Substitutions in a nanobody against a Campylobacteraceae beta-lactamase

The target, a beta-lactamase from Campylobacteraceae or possibly one domain of it: MKKITKILVFSIPIFFLGCTAQNQGVKPSATTQSGKQDSQIVQKATTNLAQICDGLSIADCAYKGDKFYNQGDFRSAIYAYDTNCARQDVNSCLKMAKMFEKGEGVSVSKAAALDIYERACYSGNTPSCKDMQRLQK

The starting nanobody (VHH): QVQLVESGGGLVQAGGSLRLSCAASGYTLGIYAMGWYRQAPGKERELVAGIRRIDGSTYYADSVKGRFTISRDNAKNTVYLQMNSLKPEDTAVYYCAAEVGYIVPRDYWGQGTQVTVSS

Structure prediction before any mutation:
């Protein structure tokens, strides 16, 4: 299993996300295969996924994310949940946290999941407190 | 939605110190990283220092390494920039910035605080 940091760096966009340089100037592709066309296809899909919920309400984006998740398209699902999480939908944040725990659509990151559970717990989501405590061990 | 408020700027003599603070308020679940940019007159805005929320990993521009230290208080959603051994070349407007999103970062900016280092 390959664990790759994001490699996309534009104009040093905002931060040391470490891995934020995901995908804008880079290439190649472990996933690709036969050279540049596969890389370009992957790049387009990634760009389209950043816009997966453009124009959608929180409810419609959540439905779309759940639909992708249930179809096993975890990459599309986590982009939808990330979009909703940034728009104050705590439930989408929690779904994304579970996906970080399981490595669904992303590499496993217990640190990212714990960060979400901790902040949701302290904001009054009681089930998240149990998940937070579980991951702190 | 995320609102960033900087404080701590001002006028200081070369060799002096300042500490900048940036507090995030509003909806903060989803902030992945915070940090500081600066922009001197006639220059492009440049990243000075950043810190990831989840593990405290830091970044520093080469021009400030060893003199500036970024730190965080996650309970307050606040980051600090301790600036020591200040030089006239550090004179700039310093902007707090936040990245929101664990997968696709979305950038939010404060209004900026002036730091002026006199020789």

All structures and binding effects described here were computed, and none was measured. Residues are numbered sequentially along each chain.

The site was mostly helical, bordered by a hydrophobic target loop around F15. From the binder's CDR3, the backbone of residues 102 to 104 hydrogen-bonded to target D82, which also formed a salt bridge with binder R106. Binder Y102 lay against target M96, F100, A112 and I116. In CDR1, L29 rested on target V90, C93 and R119, while R53 in CDR2 sat beside the target's oppositely charged D115 and R119. Each step modified the baseline, meaning the best design so far.

Step 1. The predicted outcome for I103→R in CDR3, relative to the baseline, was a loss. Isoleucine had packed against target I78, Y79 and D82. Arginine kept the Y79 contact and the backbone bond to D82, and added a hydrogen bond to the backbone of target G105. However, the binder shifted, and its Y102 lost contact with target D115 and I116. The new bond apparently could not repay the disturbed packing.

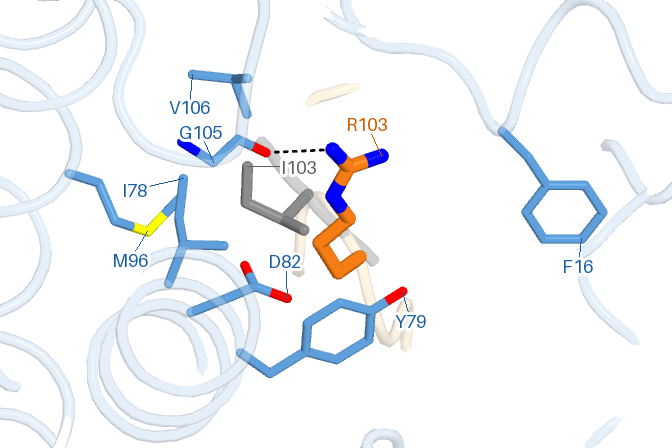
I103→R near target I78, Y79 and D82, with the old side chain in gray, the new one in orange and target residues in blue. The close-ups each come from a single predicted structure, whose polar contacts are dashed; a bond that most other predictions lack is treated as absent in the text.

Step 2. With L29→K in CDR1, the binder was predicted to underperform the baseline. Leucine had covered target V90, C93 and R119. In a shifted pose, lysine lay against target S123 instead and bonded to R119 through its backbone. A charged tip probably suited the nonpolar V90 and C93 surface poorly.

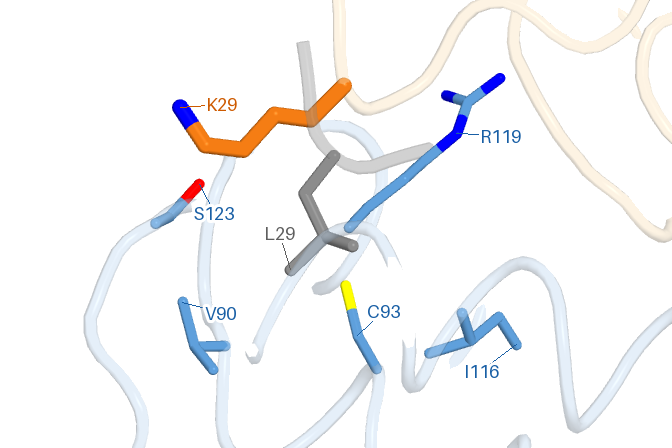
L29→K with target V90, C93, R119 and S123.

Step 3. G101→N in CDR3 produced far looser predicted binding than the baseline. Glycine had only grazed target D82, and the variant could not be placed reliably, so its contacts offered no explanation. The loop may have needed glycine's small size or unusual backbone freedom.

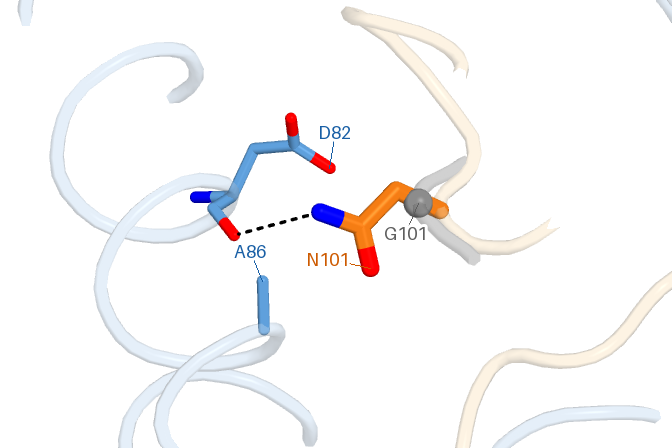
G101→N with target D82 and A86.

Step 4. The modelled interaction of the variant carrying R53→D in CDR2 and D107→M in CDR3 kept about the strength of the baseline. Arginine had paired with target D115 while sitting near the like-charged R119; aspartate paired with R119 instead. The pose moved, and binder K76 formed salt bridges with target D115 and E118. Position 107 had no stable contact before or after. The rearranged charges brought no evident net benefit, and neither substitution was kept.

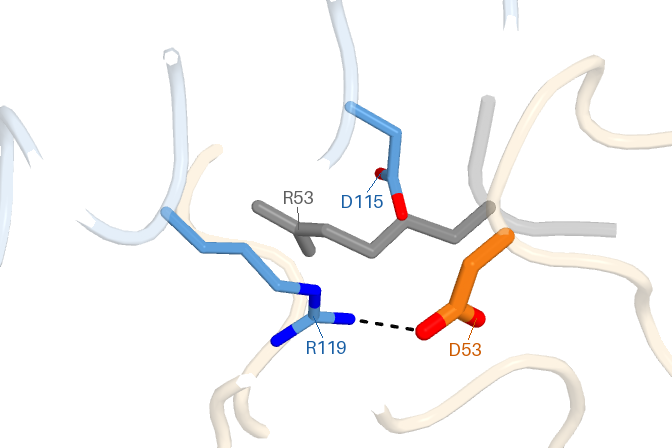
R53→D with target D115 and R119.

Step 5. The Y59→L variant, altered in CDR2, was compared with the baseline, and its predicted binding was judged better. Tyrosine had made no lasting contact, whereas leucine met target F15 and F16, plausibly burying part of their rings. The pose also shifted, bringing binder Y32 onto target G18 and giving binder Y102 a hydrogen bond to target R119, so the benefit may have been partly indirect. L59 entered the baseline.

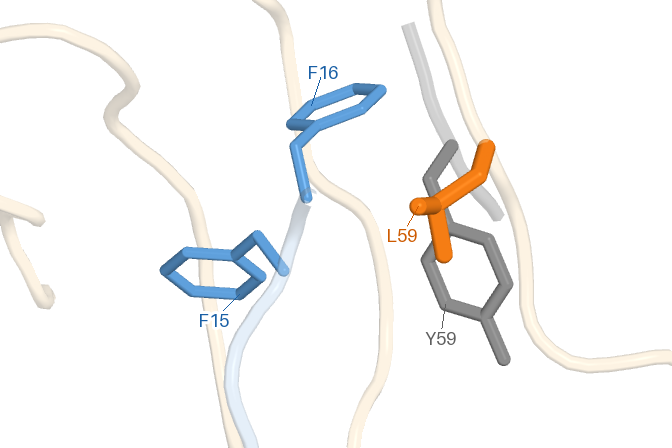
Y59→L with target F15 and F16.

Step 6. Together, Y32→D in CDR1 and P105→R in CDR3 strongly disfavored predicted binding. Tyrosine had rested on target G18 and C19, and proline had brushed target I14 and F16. Neither replacement held a contact, and as the binder moved, its Y27 left target C85 and its L29 left target V90. Charge seemed ill suited to this uncharged stretch of loop, though the blame could not be divided.

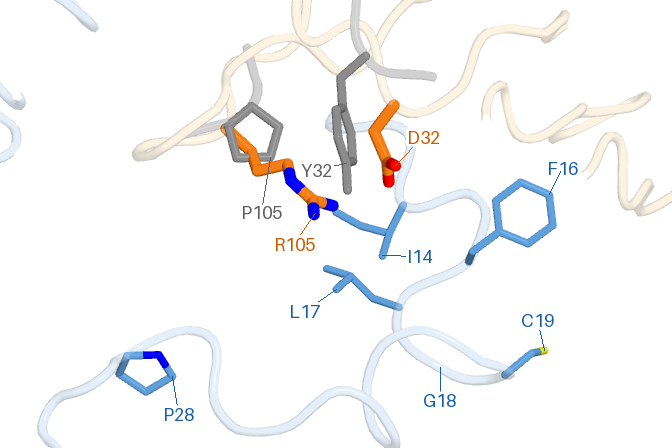
Y32→D and P105→R with target I14, F16, G18 and C19.

Step 7. Against the baseline, the computed outcome for S57→T in CDR2 was a wash. Threonine, larger by a methyl group, reached target F16 where serine had no steady partner. In the altered pose, binder A33 lost F16 and binder I103 lost target F100, perhaps cancelling the gain. Serine stayed.

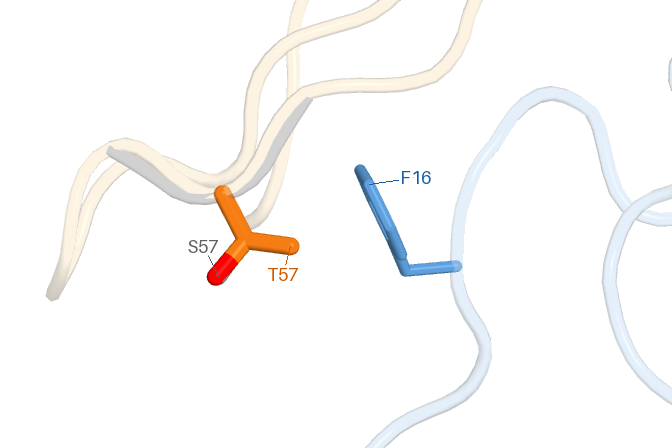
S57→T near target F16, with the old binder overlaid on the new pose.

Step 8. With E99→Q and D107→M, both in CDR3, the binder was predicted to outperform the baseline. Glutamine preserved glutamate's hydrogen bonds to the backbone of target F15 and F16, though not its packing on F15. Methionine lay against target I14 and F15, where aspartate had touched I12. Removing negative charge beside a hydrophobic loop was a likely benefit, but neither substitution was tested alone. Both were carried forward.

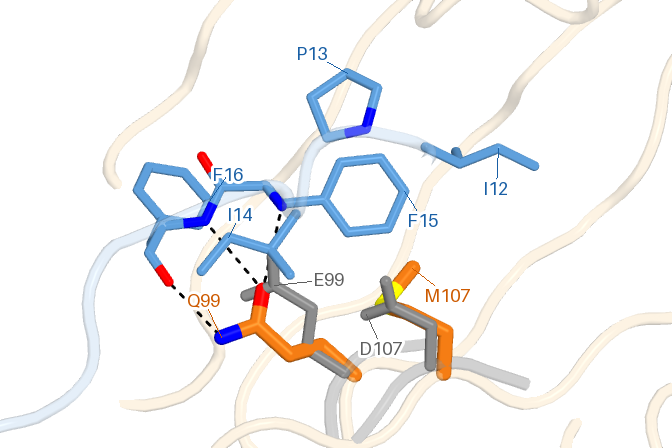
E99→Q and D107→M with target residues I12 through F16.

Step 9. The reversion L59→Y in CDR2 produced predicted binding about equivalent to the baseline's. Leucine had contacted target F15 and F16, while tyrosine only skimmed F16. Leucine's packing thus seemed less important than in step 5, perhaps because binder Q99 and M107 now held the same loop. L59 remained.

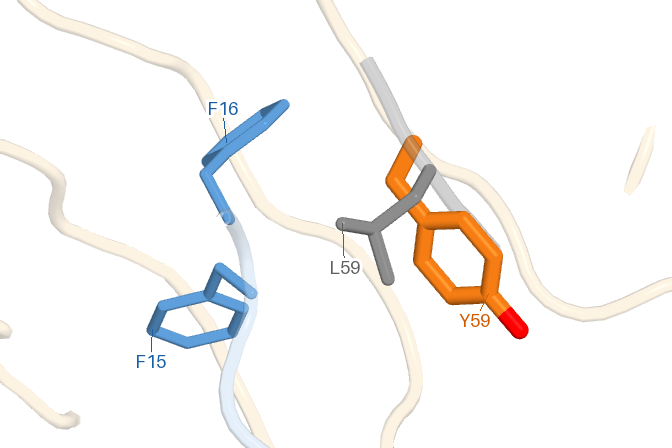
L59→Y with target F15 and F16.

Step 10. The modelled interaction of the variant with L59→D in CDR2 and P105→M in CDR3 lost strength against the baseline. Aspartate retained target F16 but gave up F15, and methionine touched target I14 as proline had. Binder Q99 also lost its bonds to the target backbone, and binder M107 came away from I14. Either substitution could have loosened the hold on this loop.

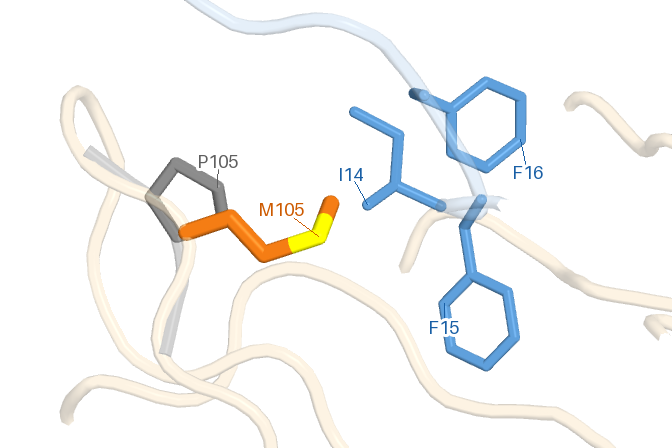
P105→M with target I14, F15 and F16.

Step 11. L29→K was tried again on the current baseline, and its predicted binding was judged far worse. Leucine had been nestled among target V90, C93, I116 and R119. Lysine kept R119 and reached target S123 but abandoned the nonpolar residues. Two losses in different backgrounds suggested that this patch needed a hydrophobic partner in CDR1.

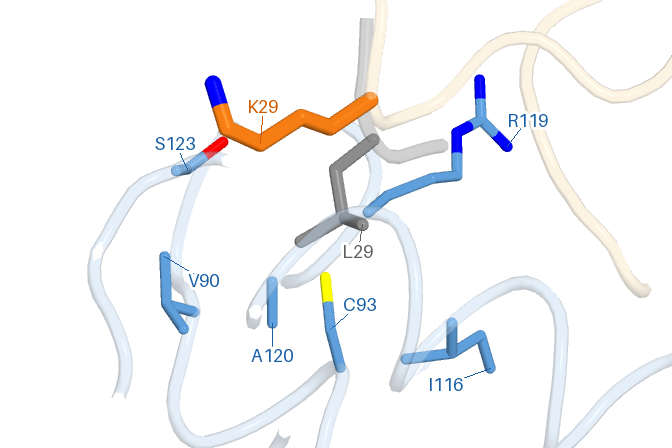
L29→K with target V90, C93, I116, R119 and S123.

Step 12. G35→R in CDR1 with A97→D in CDR3 heavily disfavored predicted binding. Alanine had packed against target F15, which glycine had lightly touched. Arginine reached target F16, aspartate found no stable partner, and the displaced binder lost the contacts of its Y32, A33 and Y37 with target C19, F15 and I12, respectively. Bulk, charge or both probably spoiled the space that the small residues had left for F15.

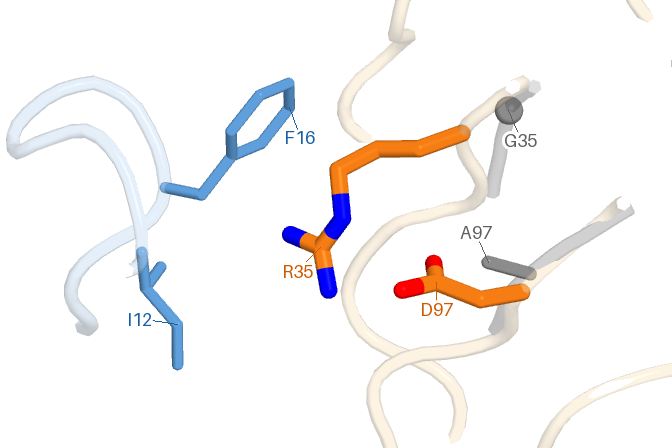
G35→R and A97→D near target I12 and F16, with the old binder overlaid on the new pose.

Step 13. The predicted outcome for Q99→M in CDR3 was a large loss relative to the baseline. Methionine packed against target I12 and F16 but could not replace glutamine's hydrogen bonds to the backbone of F15 and F16. The pose changed, and binder Y37 lost its bond to the backbone of target P13. Even a hydrophobic loop has a polar backbone, which here apparently needed a polar partner.

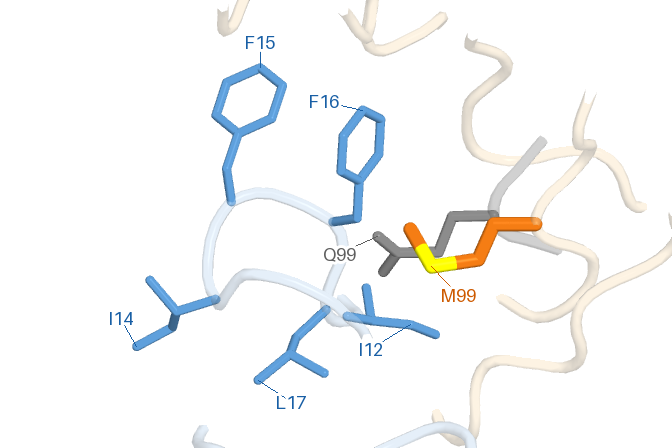
Q99→M with target I12, F15 and F16.

Step 14. With Q99→V, the binder was expected to underperform the baseline. Valine touched target F16, but the hydrogen bonds again disappeared, and in the shifted pose binder A33 left target F15. A long and a short nonpolar side chain had now both fallen behind, pointing to hydrogen bonding as the value of glutamine.

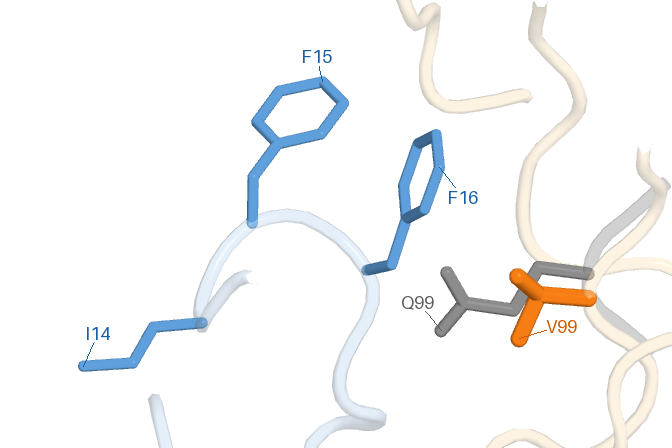
Q99→V with target I14, F15 and F16.

Step 15. I51→F in CDR2 with Y108→D in CDR3 produced looser computed binding than the baseline. Position 51 went from grazing target F16 to grazing F15, and position 108 held no contact in either form, so direct contacts explained little. The effect may have come through repositioning: binder T28 traded target R119 for Q88, while binder Y32 and R52 lost target C19 and F16, respectively.

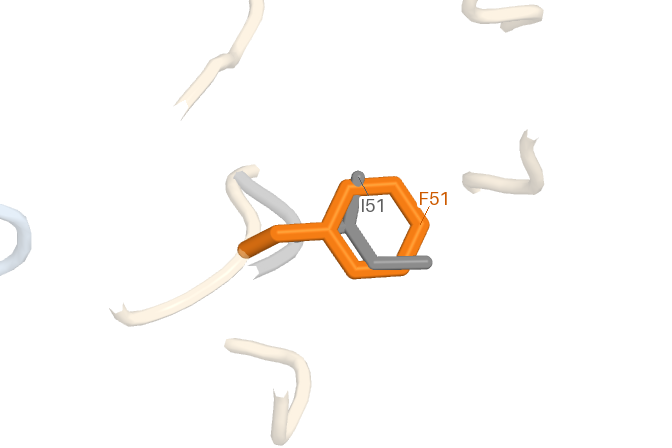
I51→F with the old binder overlaid on the new pose and no target residue near enough to draw.

Step 16. The modelled interaction of the variant with R52→N in CDR2 and P105→V in CDR3 lost much strength against the baseline. Both positions kept their target partners, F16 and I14, respectively. Elsewhere, the backbones of binder T28, L29 and I31 lost their hydrogen bonds to target R119. Removing proline may have relaxed the shape of CDR3, but the contacts did not establish a cause.

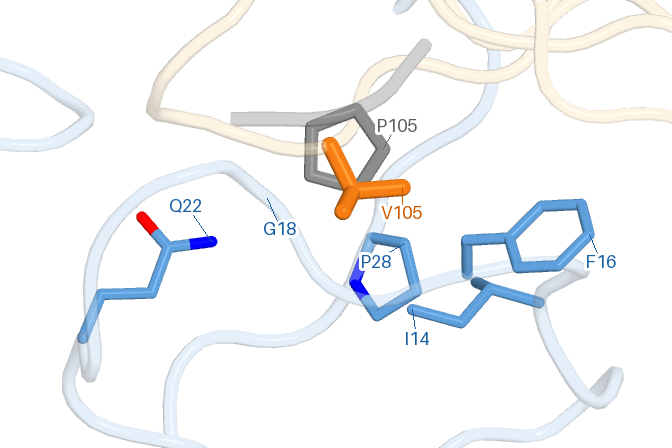
P105→V with target I14, F16 and G18.

Step 17. The variant combining R53→D in CDR2 with V104→I in CDR3 was compared with the baseline, and its predicted binding was judged better. Aspartate replaced repulsion from target R119 with a salt bridge, although it now sat near the like-charged D115. Isoleucine kept valine's contacts with target A50, Y79 and D82, perhaps filling the space more fully. Binder L29, I31 and I54 gained packing on target A120, R119 and A112, respectively. The CDR1 backbone bonds to R119 vanished here too, so their loss alone probably did not explain step 16. Both substitutions were kept, with the credit undivided.

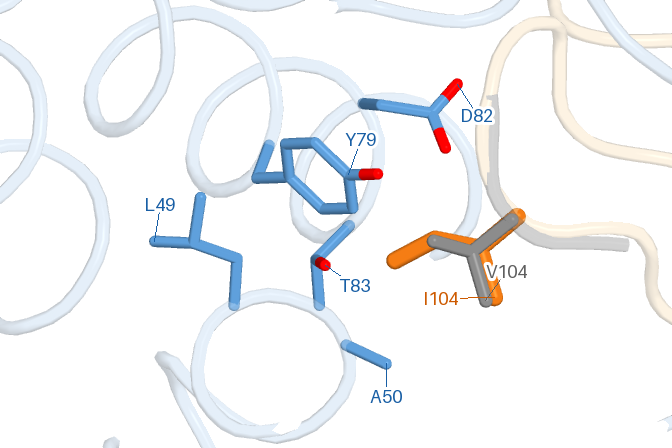
V104→I with target A50, Y79 and D82.

Step 18. M34→L in CDR1 had a roughly neutral influence on predicted binding. Both residues made only glancing contact with target F15, consistent with a conservative exchange at a position that usually faces the nanobody's core. Methionine was retained.

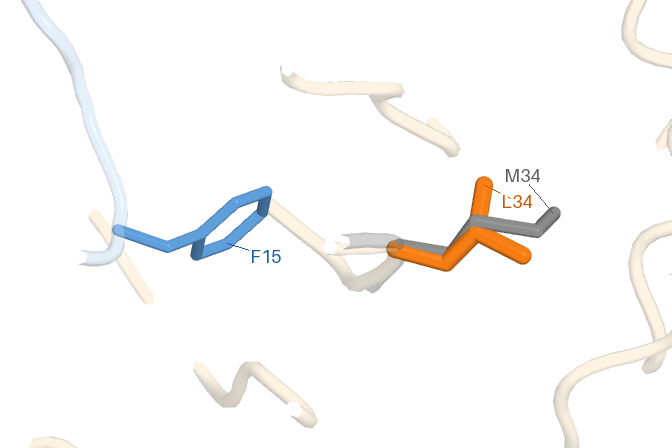
M34→L with target F15.

The best design carried R53→D, Y59→L, E99→Q, V104→I and D107→M. It was predicted to bind far better than the starting nanobody, and its interface was modelled with confidence.

Its sequence: QVQLVESGGGLVQAGGSLRLSCAASGYTLGIYAMGWYRQAPGKERELVAGIRDIDGSTLYADSVKGRFTISRDNAKNTVYLQMNSLKPEDTAVYYCAAQVGYIIPRMYWGQGTQVTVSS

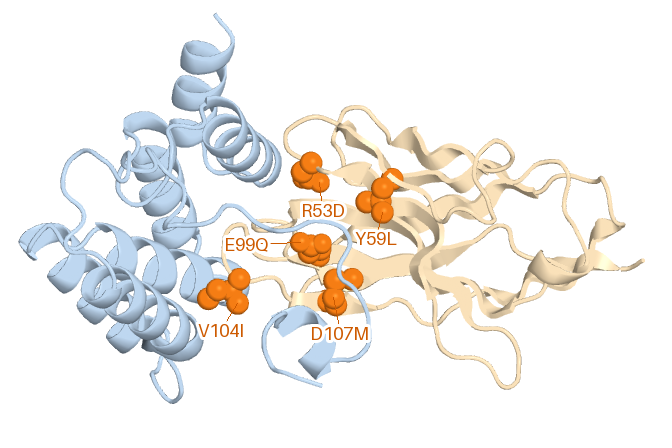
The final complex, with the target in pale blue, the binder in pale orange and side chains that differ from the start as orange spheres.

On the target's helices, the predictions favored hydrophobic binder residues at 29, 103 and 104, with glycine at 101. Binder Y102 and R106, never varied, supplied aromatic packing and a salt bridge to target D82, which also held the CDR3 backbone. Binder D53, facing target R119, was favored in combination with I104, though its earlier pairing with M107 was neutral.

Along the target's I14 to F16 loop, the predictions favored a largely nonpolar binder surface, including M107 and, less decisively, L59, around a hydrogen-bonding glutamine at 99. They disfavored lysine at binder position 29, arginine at 103 and nonpolar residues at 99. Paired substitutions suggested, with less certainty, keeping binder Y32, R52 and P105, leaving positions 35 and 97 small, and avoiding new charges against this hydrophobic loop.